Target: 2-hydroxychromene-2-carboxylate isomerase from Rubrobacter marinus, MKRMEFYYDLVSPYSYLAYGEAGRVAGEAGAEVVLRPVLLGALHKAAGIKAPIETPAKGRYQARDIRRWAGRYGLPMRFPEPFPFRTLKTMRAAVWCAGRGSLEAFTREAFALFWEEDGAPKGLEASDEDGPLREVARRVGLDPRS

Starting binder, an antibody Fv (VH and VL): VH: DVQLQESGPSLVKPSQTLSLTCSVTGDSNSRNAVSWIRKFPGNRLEYMGYVLGSGSTRYNPSLKSRISITRDTSKNQYYLDLNSVTTEDTATYYCANLQLDYWGQGTLVTVSA VL: DIVLTQSPATLSVTPGNSVSLSCRASQSVWDYLHWYQQKSHESPRLLIKYADESMSGIPSRFSGSGSGTDFTLSINSVETEDFGMYFCQQSYRFPYTFGGGTKLEIK

A model of the two together, with the target as the first chain:
């Protein structure tokens, strides 16, 4: 059985696009997608790289480019407002789900809530994640305390 | 470039199921996402729902549980089923890609006893 | 559902003159507002996406503007081929919705 590893952070529009495409490609090839949640902010900080999408002017340009790619991939994308939004608690919850058999459902529902619906965190404070995280947990049948 | 074409009956009786097929040809860079839209007499347009390349669907709540959108990827065909139709479902039905920049020609379906 | 209100319902214009068509949303749709033209016996044609992005092959006399709740489609120097129905459509919140249309007709 073929396996395809997918590394992602839910705040990344490129992760959303790649996730949609990975599911299609794996389905056609009879392969399994193995999810690997990653904290992009930590990776950017370790590499000394500023995230370009945090600059308002670059963010608007990248949003238009990303919407064009979502159209080409046939994905229903709604770019969250405000952007960027905080995903630290949500990504830690994804890591907690890894190896417990709930990561796939958690990831699917989080991407749908954040990028296809109006359910992304509405700011960069840790408390801004509380509502969205509880909703994802509810959809997948997890205890929201975790 | 993508080409879409609707097909199916032009007349359906009340309480029956309206069933339409969307056949998709041309450039396959569109990734198997199809929308269904209808235009009522009087120029009112209604977005009915979509099916994605993954098979995931979303339906307009106004259609309640009467609507089903499915696909056959081997035939590159997409299907609309609308159950329990009434004369108020008389409309021109279109299929389109998800982004609504490629549309079929439309097919008029009349619901009449 | 987000209601899109188009005005005027009918706009009569002499070819060569310029016009503006209005679309107002019942709540903010940011720039997720798109404009379509539909002539008799034809399918809708996407003119402008995301408020102001013209589609390839659309004459430059068509332009879009606005954000939030108030949007405008402008047609500079209307030509006889431009007569027909114009619809706005939002893709911000599902279900996606269309405006009631503006009929552009010869004066």
């Amino acid at each position: 059985m073929k396996r395809m590893e997918f590394y992602y952070d839910l705040v990344s529009p490129y992760s959303y696009l790649a996730y949609g495409e990975a599911g299609r490609v794996a389905g056609e090839a009879g392969a399994e997608v193995v999810l690997r949640p990653v904290l992009l902010g930590a990776l950017h900080k370790a590499a000394g790289i500023k995230a370009p999408i945090e600059t308002p002017a670059k963010g608007r340009y990248q949003a238009r480019d990303i919407r064009r790619w979502a159209g080409r991939y046939g994905l229903p994308m709604r770019f969250p407002e405000p952007f960027p939004f905080r995903t630290l608690k949500t990504m830690r919850a994804a890591v907690w789900c890894a190896g417990r058999g709930s990561l796939e459902a958690f990831t699917r529902e989080a991407f749908a809530l954040f990028w296809e619906e109006d359910g992304a965190p509405k700011g960069l404070e840790a408390s801004d994640e509380d509502g969205p995280l509880r909703e994802v947990a509810r959809r997948v049948g997890l205890d929201p305390r975790s | 470039d993508v080409q879409l074409q609707e097909s199916g009956p032009s007349l359906v009786k009340p309480s029956q199921t309206l069933s339409l097929t969307c056949s998709v040809t041309g450039d396959s860079n569109s990734r198997n996402a199809v929308s269904w839209i209808r235009k009522f007499p009087g120029n009112r347009l209604e977005y009915m729902g979509y099916v994605l390349g993954s098979g995931s669907t979303r339906y307009n709540p106004s259609l309640k549980s009467r609507i089903s959108i499915t696909r056959d990827t081997s035939k590159n065909q997409y299907y609309l089923d609308l159950n329990s139709v009434t004369t108020e479902d008389t409309a021109t039905y279109y299929c389109a890609n998800l982004q609504l920049d490629y549309w079929g020609q439309g097919t008029l379906v009349t619901v009449s006893a | 559902d987000i209601v899109l209100t188009q005005s005027p319902a009918t706009l009569s214009v002499t070819p060569g003159n310029s016009v503006s068509l209005s679309c107002r949303a019942s709540q903010s749709v940011w720039d997720y507002l798109h404009w379509y033209q539909q002539k008799s016996h034809e399918s809708p044609r996407l003119l402008i996406k995301y408020a102001d992005e013209s589609m390839s092959g659309i004459p430059s006399r068509f332009s879009g503007s606005g954000s939030g709740t108030d949007f405008t489609l402008s047609i500079n120097s209307v030509e006889t081929e431009d007569f027909g129905m114009y619809f706005c459509q939002q893709s911000y919140r599902f279900p996606y919705t269309f405006g009631g249309g503006t009929k552009l007709e010869i004066k």

Every structure and every change in binding described here was computed by a structure prediction model, and none was measured in a laboratory.

## Step 1: CDR-L3

Predicted binding verdict, L:p.Ser91Asn in the binder: steady. The prefixes H: and L: mark the heavy and light chains, each numbered sequentially along the sequence shown. L:Ser91 had no lasting contact with the target, and neither did L:Asn91. The one loss was elsewhere, where H:Leu98 no longer touched the target's Gly74. One small polar residue replaced another at a spot that did not reach the target, which probably explains the small effect. The starting design remained the incumbent.

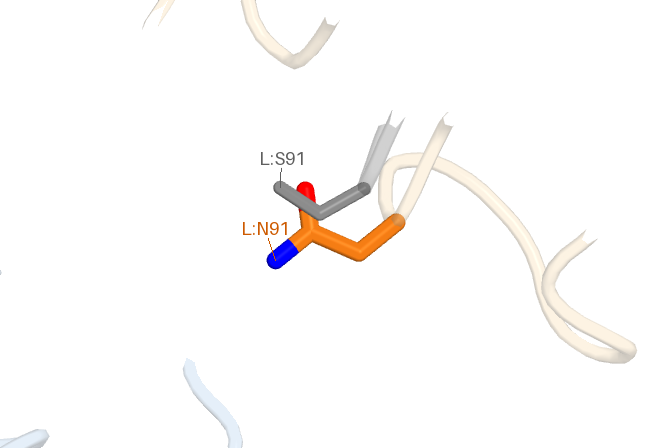
L:p.Ser91Asn, with the old side chain in gray and the new one in orange; no target residue (blue) is close enough to be drawn. Each close-up shows one of several predicted models, with close polar atoms joined by dashes; some don't hold up in repeat predictions, and the text doesn't count them.

## Step 2: CDR-H2, CDR-L1 and CDR-L3

Binder with H:p.Leu52Ile, L:p.Tyr32Pro and L:p.Tyr92Thr: a far weaker predicted hit than the incumbent. H:Leu52 had rested against the target's Pro76. L:Tyr32 had lain against Arg67 and Arg78 of the target and hydrogen-bonded to the backbone of its Phe79, while L:Tyr92 had both touched and hydrogen-bonded to Arg78. The model could not place the variant reliably, so its new contacts are unknown. Losing two aromatic side chains beside target arginines may have contributed, but the three substitutions cannot be separated. The incumbent stayed.

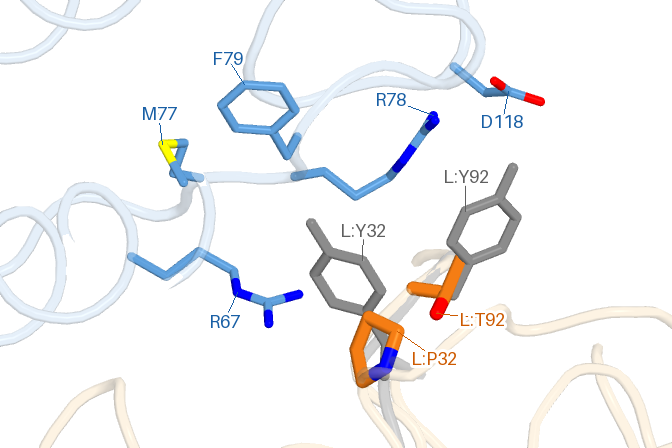
L:p.Tyr32Pro and L:p.Tyr92Thr, laid onto the earlier design's pose, with target residues Arg67, Met77, Arg78, Phe79 and Asp118.

## Step 3: CDR-H3, CDR-L1 and CDR-L3

The predicted affinity of the binder for the target following H:p.Leu98Phe, L:p.Trp30Phe and L:p.Ser91Val, with the incumbent as reference, decreased sharply. H:Leu98 had nestled against the target's Gly74, Leu75 and Pro76, and L:Trp30 had touched its Glu81. L:Ser91 had made no lasting contact. No trustworthy arrangement emerged for the variant. The bulkier phenylalanine at H:98 may have fitted poorly where leucine had sat, though any of the three could be responsible. The incumbent was kept.

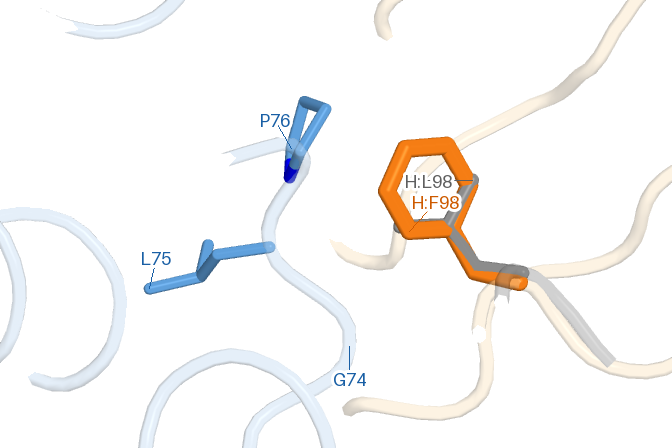
H:p.Leu98Phe, laid onto the earlier design's pose, with target residues Gly74, Leu75 and Pro76.

## Step 4: CDR-H1 and CDR-H3

In the H:p.Arg31Ile, H:p.Leu98Arg and H:p.Gln99Leu variant, the binder's predicted hold on the target was much weaker. H:Arg31 had formed a salt bridge with the target's Glu21 and lain against its Tyr73, but also close to the like-charged Arg24. H:Leu98 had covered Gly74, Leu75 and Pro76, and H:Gln99 had touched Gly71. The variant's contacts could not be modelled with confidence. A charged arginine was probably a poor substitute for leucine beside Leu75 and Pro76, but the shares of the three substitutions remain unresolved. The incumbent did not change.

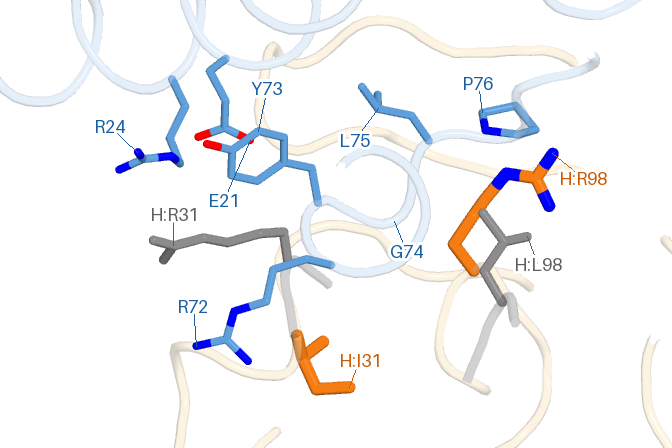
H:p.Leu98Arg and H:p.Arg31Ile, with target residues Glu21, Arg24, Arg72, Tyr73, Gly74, Leu75 and Pro76.

## Step 5: three positions in CDR-H1

Predicted binding verdict, H:p.Asn29Ile, H:p.Arg31Tyr and H:p.Ala33Gly in the binder: much worsened. H:Asn29 had made no lasting contact. H:Arg31 had bridged to the target's Glu21 and touched its Arg24 and Tyr73, and H:Ala33 had sat against its Gly74. The variant's pose was again too uncertain to show what replaced these contacts. H:p.Ala33Gly removed the small methyl group facing Gly74, which is one possible contributor among three. The incumbent remained in place.

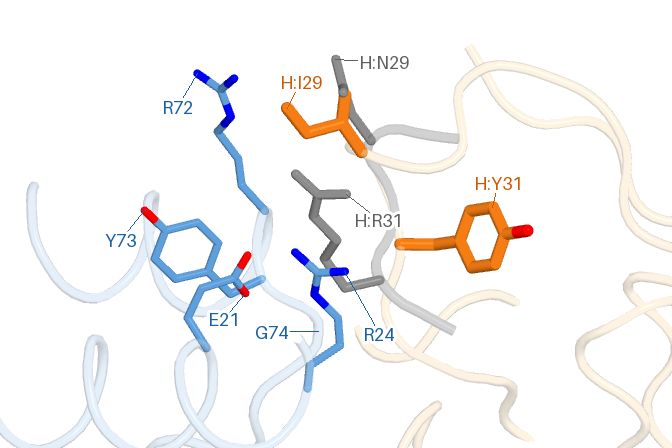
H:p.Arg31Tyr and H:p.Asn29Ile, laid onto the earlier design's pose, with target residues Glu21, Arg24, Arg72, Tyr73 and Gly74.

## Step 6: CDR-H2

Binder with H:p.Ser56Arg: a stronger predicted hit than the incumbent. H:Ser56 had made no lasting contact with the target. H:Arg56 formed salt bridges with the target's Glu109, Glu116 and Glu117 and lay against its Ala112, although it also came near the like-charged Arg108 and Arg139. Some older contacts disappeared: H:Tyr50 with Pro76, H:Leu98 with Gly74, and the salt bridge from L:Arg93 to Asp118. The likeliest reason for the gain is that a positive charge now met a cluster of negative ones. As this was a single substitution, the gain belongs to it. The variant became the new incumbent.

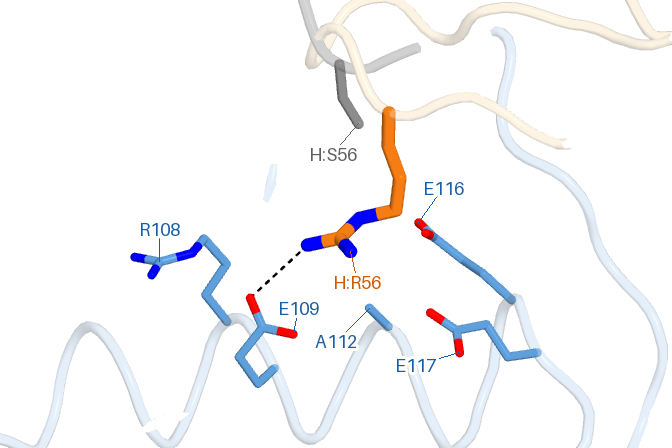
H:p.Ser56Arg, with target residues Arg108, Glu109, Ala112, Glu116 and Glu117.

## Step 7: CDR-H1

The predicted affinity of the binder for the target following H:p.Ala33Ile, with the incumbent as reference, decreased sharply. H:Ala33 had sat against the target's Gly74. With isoleucine there, the model gave no dependable pose, so the new contacts cannot be described. Isoleucine is much larger than alanine, and there was probably too little room for it. No other substitution was present to share the blame. The incumbent, with H:Arg56, carried on.

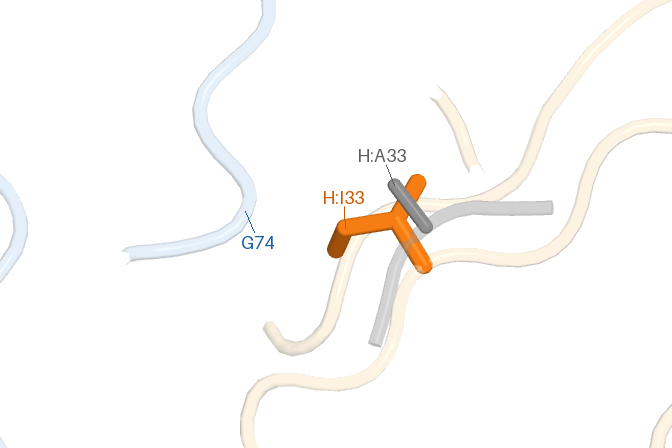
H:p.Ala33Ile, with target residue Gly74.

## Step 8: CDR-H2

In the H:p.Leu52Met variant, the binder's predicted hold on the target was weaker. H:Leu52 had rested against the target's Pro76. H:Met52 kept that contact and added one with Glu116. Elsewhere, H:Tyr50 regained Pro76 and L:Arg93 regained its salt bridge with Asp118. On contacts alone the variant looked richer, so they do not explain the decline. A longer contact list need not mean a better predicted interface. The incumbent was retained.

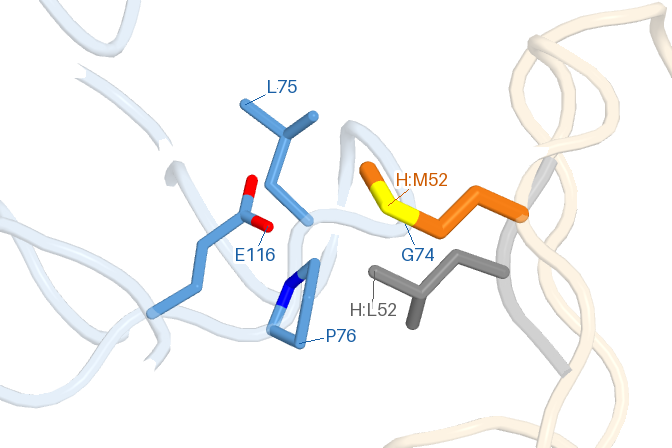
H:p.Leu52Met, with target residues Gly74, Leu75, Pro76 and Glu116.

## Step 9: CDR-H2, CDR-L1 and CDR-L2

Predicted binding verdict, H:p.Tyr50Phe, L:p.Tyr32Trp and L:p.Tyr50Arg in the binder: much worsened. In the incumbent, H:Tyr50 only grazed the target's Pro76 and Glu116. L:Tyr32 lay against Arg67 and Arg78 and hydrogen-bonded to the backbone of Phe79, and L:Tyr50 lay against Arg67. The variant could not be positioned reliably. L:p.Tyr50Arg put a positive charge where the neighboring target residue was also positive, which may have hurt, but the three substitutions were not tested apart. The incumbent held its place.

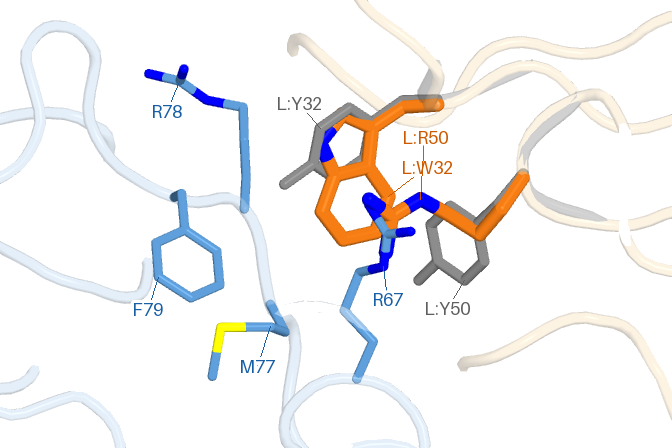
L:p.Tyr32Trp and L:p.Tyr50Arg, laid onto the earlier design's pose, with target residues Arg67, Met77, Arg78 and Phe79.

## Step 10: CDR-H1, CDR-H3 and CDR-L1

Binder with H:p.Ser28Leu, H:p.Gln99Lys and L:p.Tyr32Met: a far weaker predicted hit than the incumbent. H:Ser28 had made no lasting contact, H:Gln99 had touched the target's Gly71, and L:Tyr32 had again joined Arg67, Arg78 and the backbone of Phe79. What the new side chains did is unclear, because the model settled on no reliable pose. Methionine, like the proline and tryptophan tried earlier at L:32, lacks the tyrosine hydroxyl, so a lost hydrogen bond to Phe79 may have mattered each time. In every case, though, other substitutions came with it. The incumbent stood.

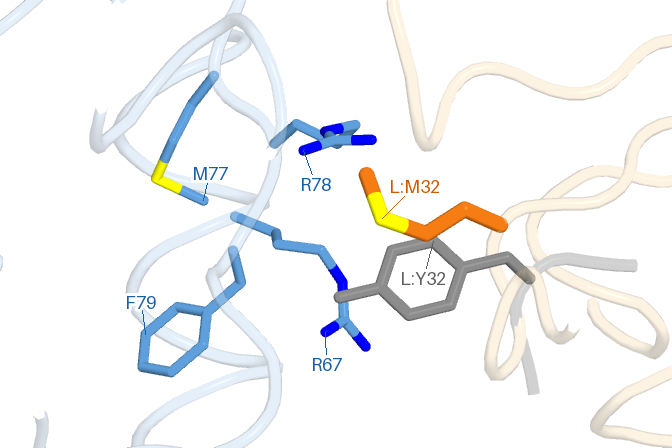
L:p.Tyr32Met, with target residues Arg67, Met77, Arg78 and Phe79.

## Step 11: CDR-H1 and CDR-L1

The predicted affinity of the binder for the target following H:p.Asn29Leu, L:p.Trp30Met and L:p.Asp31Ile, with the incumbent as reference, was maintained. H:Leu29 lightly met the target's Arg72 and Tyr73, where H:Asn29 had made no lasting contact. L:Met30 made a firmer contact with Glu81 than L:Trp30 had. L:Asp31 had held a salt bridge with Arg67, which L:Ile31 could only brush. H:Tyr50 regained Pro76 and H:Leu98 regained Gly74, while H:Arg56 lost Ala112 and its bridge to Glu117. The gains may have offset the losses. A tie did not displace the incumbent.

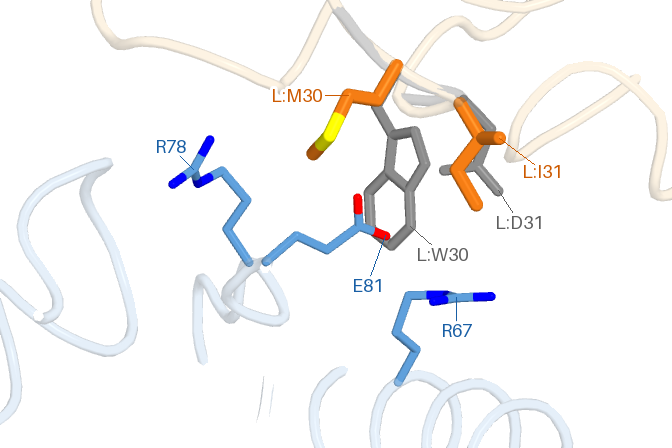
L:p.Trp30Met and L:p.Asp31Ile, with the old binder laid onto the new pose and target residues Arg67, Arg78 and Glu81.

## Step 12: CDR-H2

In the H:p.Leu52Val variant, the binder's predicted hold on the target was weaker. H:Val52 still touched the target's Pro76, as H:Leu52 had. H:Tyr50 regained Pro76 and L:Arg93 regained Asp118, but H:Arg56 lost its salt bridge with Glu117. Valine is smaller than leucine and probably covered Pro76 less well. The incumbent kept leucine at H:52.

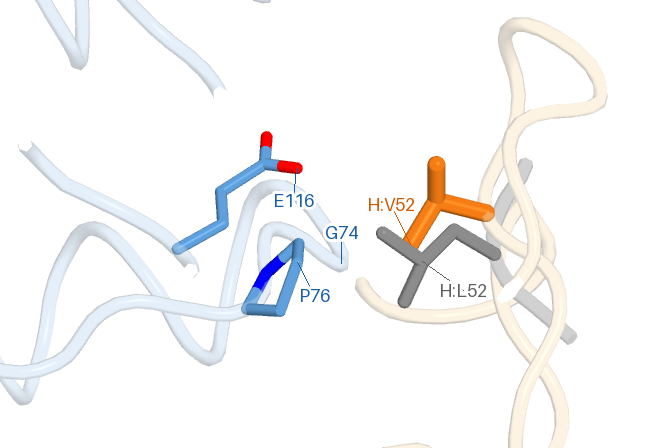
H:p.Leu52Val, with target residues Gly74, Pro76 and Glu116.

## Step 13: CDR-H1

Predicted binding verdict, H:p.Ser30Lys in the binder: steady. Neither H:Ser30 nor H:Lys30 had a lasting contact with the target. Elsewhere, L:Arg93 regained its salt bridge with Asp118, while H:Arg56 lost those with Glu116 and Glu117. The added positive charge found no acidic partner, which probably explains why it brought no benefit. The incumbent was unchanged.

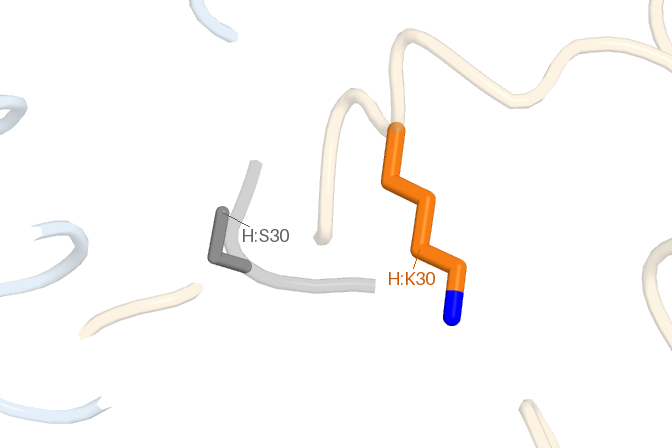
H:p.Ser30Lys, with the old binder laid onto the new pose; no target residue is close enough to be drawn.

## Step 14: CDR-H1

Binder with H:p.Arg31Gly: a predicted hit comparable to the incumbent. H:Arg31 had bridged to the target's Glu21 and lain against Tyr73, with the like-charged Arg24 nearby. H:Gly31 made only faint contacts with Arg24, Arg72, Tyr73 and Gly74. H:Tyr50, H:Leu98 and L:Arg93 regained Pro76, Gly74 and Asp118 respectively, while H:Arg56 lost Glu109 and Ala112 and moved away from Arg108. Relief from the repulsion by Arg24 may have helped to balance the lost salt bridge. The incumbent went forward with arginine.

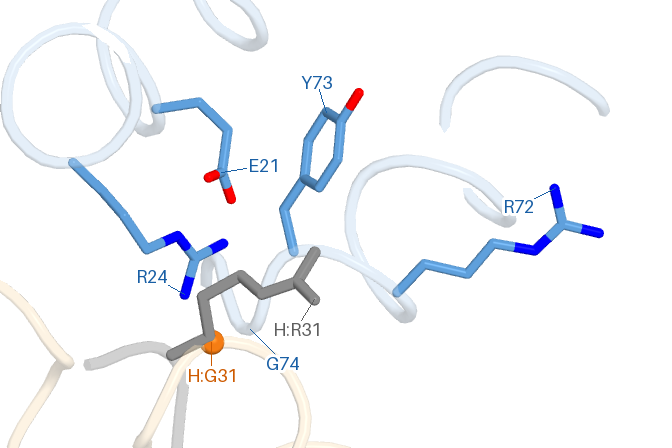
H:p.Arg31Gly, with target residues Glu21, Arg24, Arg72, Tyr73 and Gly74.

## Step 15: CDR-H2, CDR-L1 and CDR-L3

The predicted affinity of the binder for the target following H:p.Leu52Tyr, L:p.Trp30Met and L:p.Ser91Asn, with the incumbent as reference, increased. H:Leu52 had touched only the target's Pro76. H:Tyr52 lay against Leu75, Pro76 and Glu116 and hydrogen-bonded to Glu116. L:Met30 made a firmer contact with Glu81, and L:Asn91 just reached Arg78. H:Tyr50 regained Pro76, while H:Arg56 lost its bridge to Glu116. Tyrosine's ring and hydroxyl probably suited this mixed apolar and acidic patch, but the three substitutions were not separated. All three were carried forward.

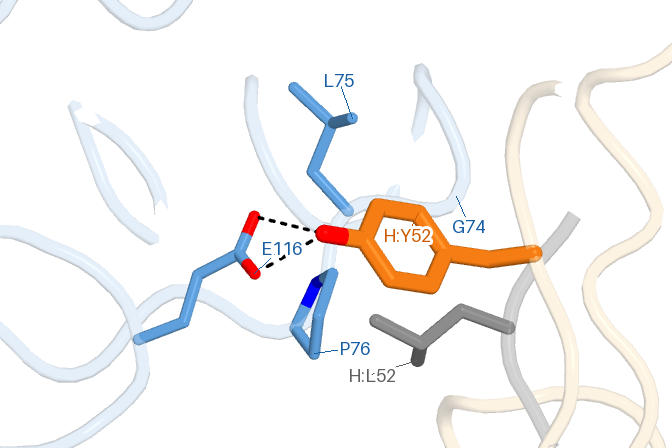
H:p.Leu52Tyr, with target residues Gly74, Leu75, Pro76 and Glu116.

## The final design

The variant from Step 15 was the overall best, with predicted binding far stronger than the starting design's. The model was moderately confident in its interface.

Final binder (VH and VL): VH: DVQLQESGPSLVKPSQTLSLTCSVTGDSNSRNAVSWIRKFPGNRLEYMGYVYGSGRTRYNPSLKSRISITRDTSKNQYYLDLNSVTTEDTATYYCANLQLDYWGQGTLVTVSA VL: DIVLTQSPATLSVTPGNSVSLSCRASQSVMDYLHWYQQKSHESPRLLIKYADESMSGIPSRFSGSGSGTDFTLSINSVETEDFGMYFCQQNYRFPYTFGGGTKLEIK

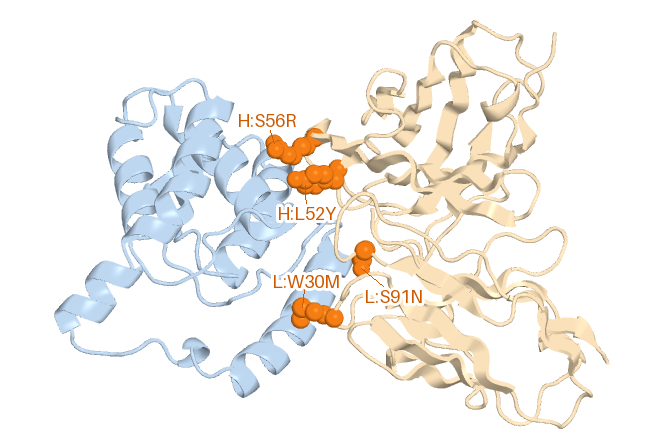
The whole final complex, with the target in pale blue, the binder in pale orange and the side chains that differ from the start as orange spheres.

## What this target wants from a binder

The predictions favor a positive side chain facing the target's acidic Glu109, Glu116 and Glu117. H:p.Ser56Arg is the clearest lesson, because it was tested alone.

Next to it, H:52 appears to want a tyrosine, which can meet Leu75 and Pro76 and also bond to Glu116. Methionine and valine were each predicted to be worse there, while tyrosine's benefit was seen only in company.

Around Gly74, the predictions favor a close, apolar fit. H:33 should stay alanine, since isoleucine alone was predicted to be very damaging. Leucine looks best kept at H:98, although phenylalanine and arginine failed there only alongside other changes.

On the light chain, tyrosines at L:32 and L:92 suit the target's Arg67, Arg78 and Phe79. Every replacement tried was predicted to be much worse, but never in isolation. Acidic residues at L:52 and L:53 complement Arg64, and L:Arg93 can pair with Asp118. Adding positive charge beside Arg67 is best avoided.

Other positions look more forgiving. H:31 tolerated glycine and H:30 tolerated lysine. L:91 accepted asparagine, and L:30 accepted methionine in combinations that held steady or improved. L:Asp31 also pairs with the target's arginines, yet isoleucine there, in company, brought no predicted loss.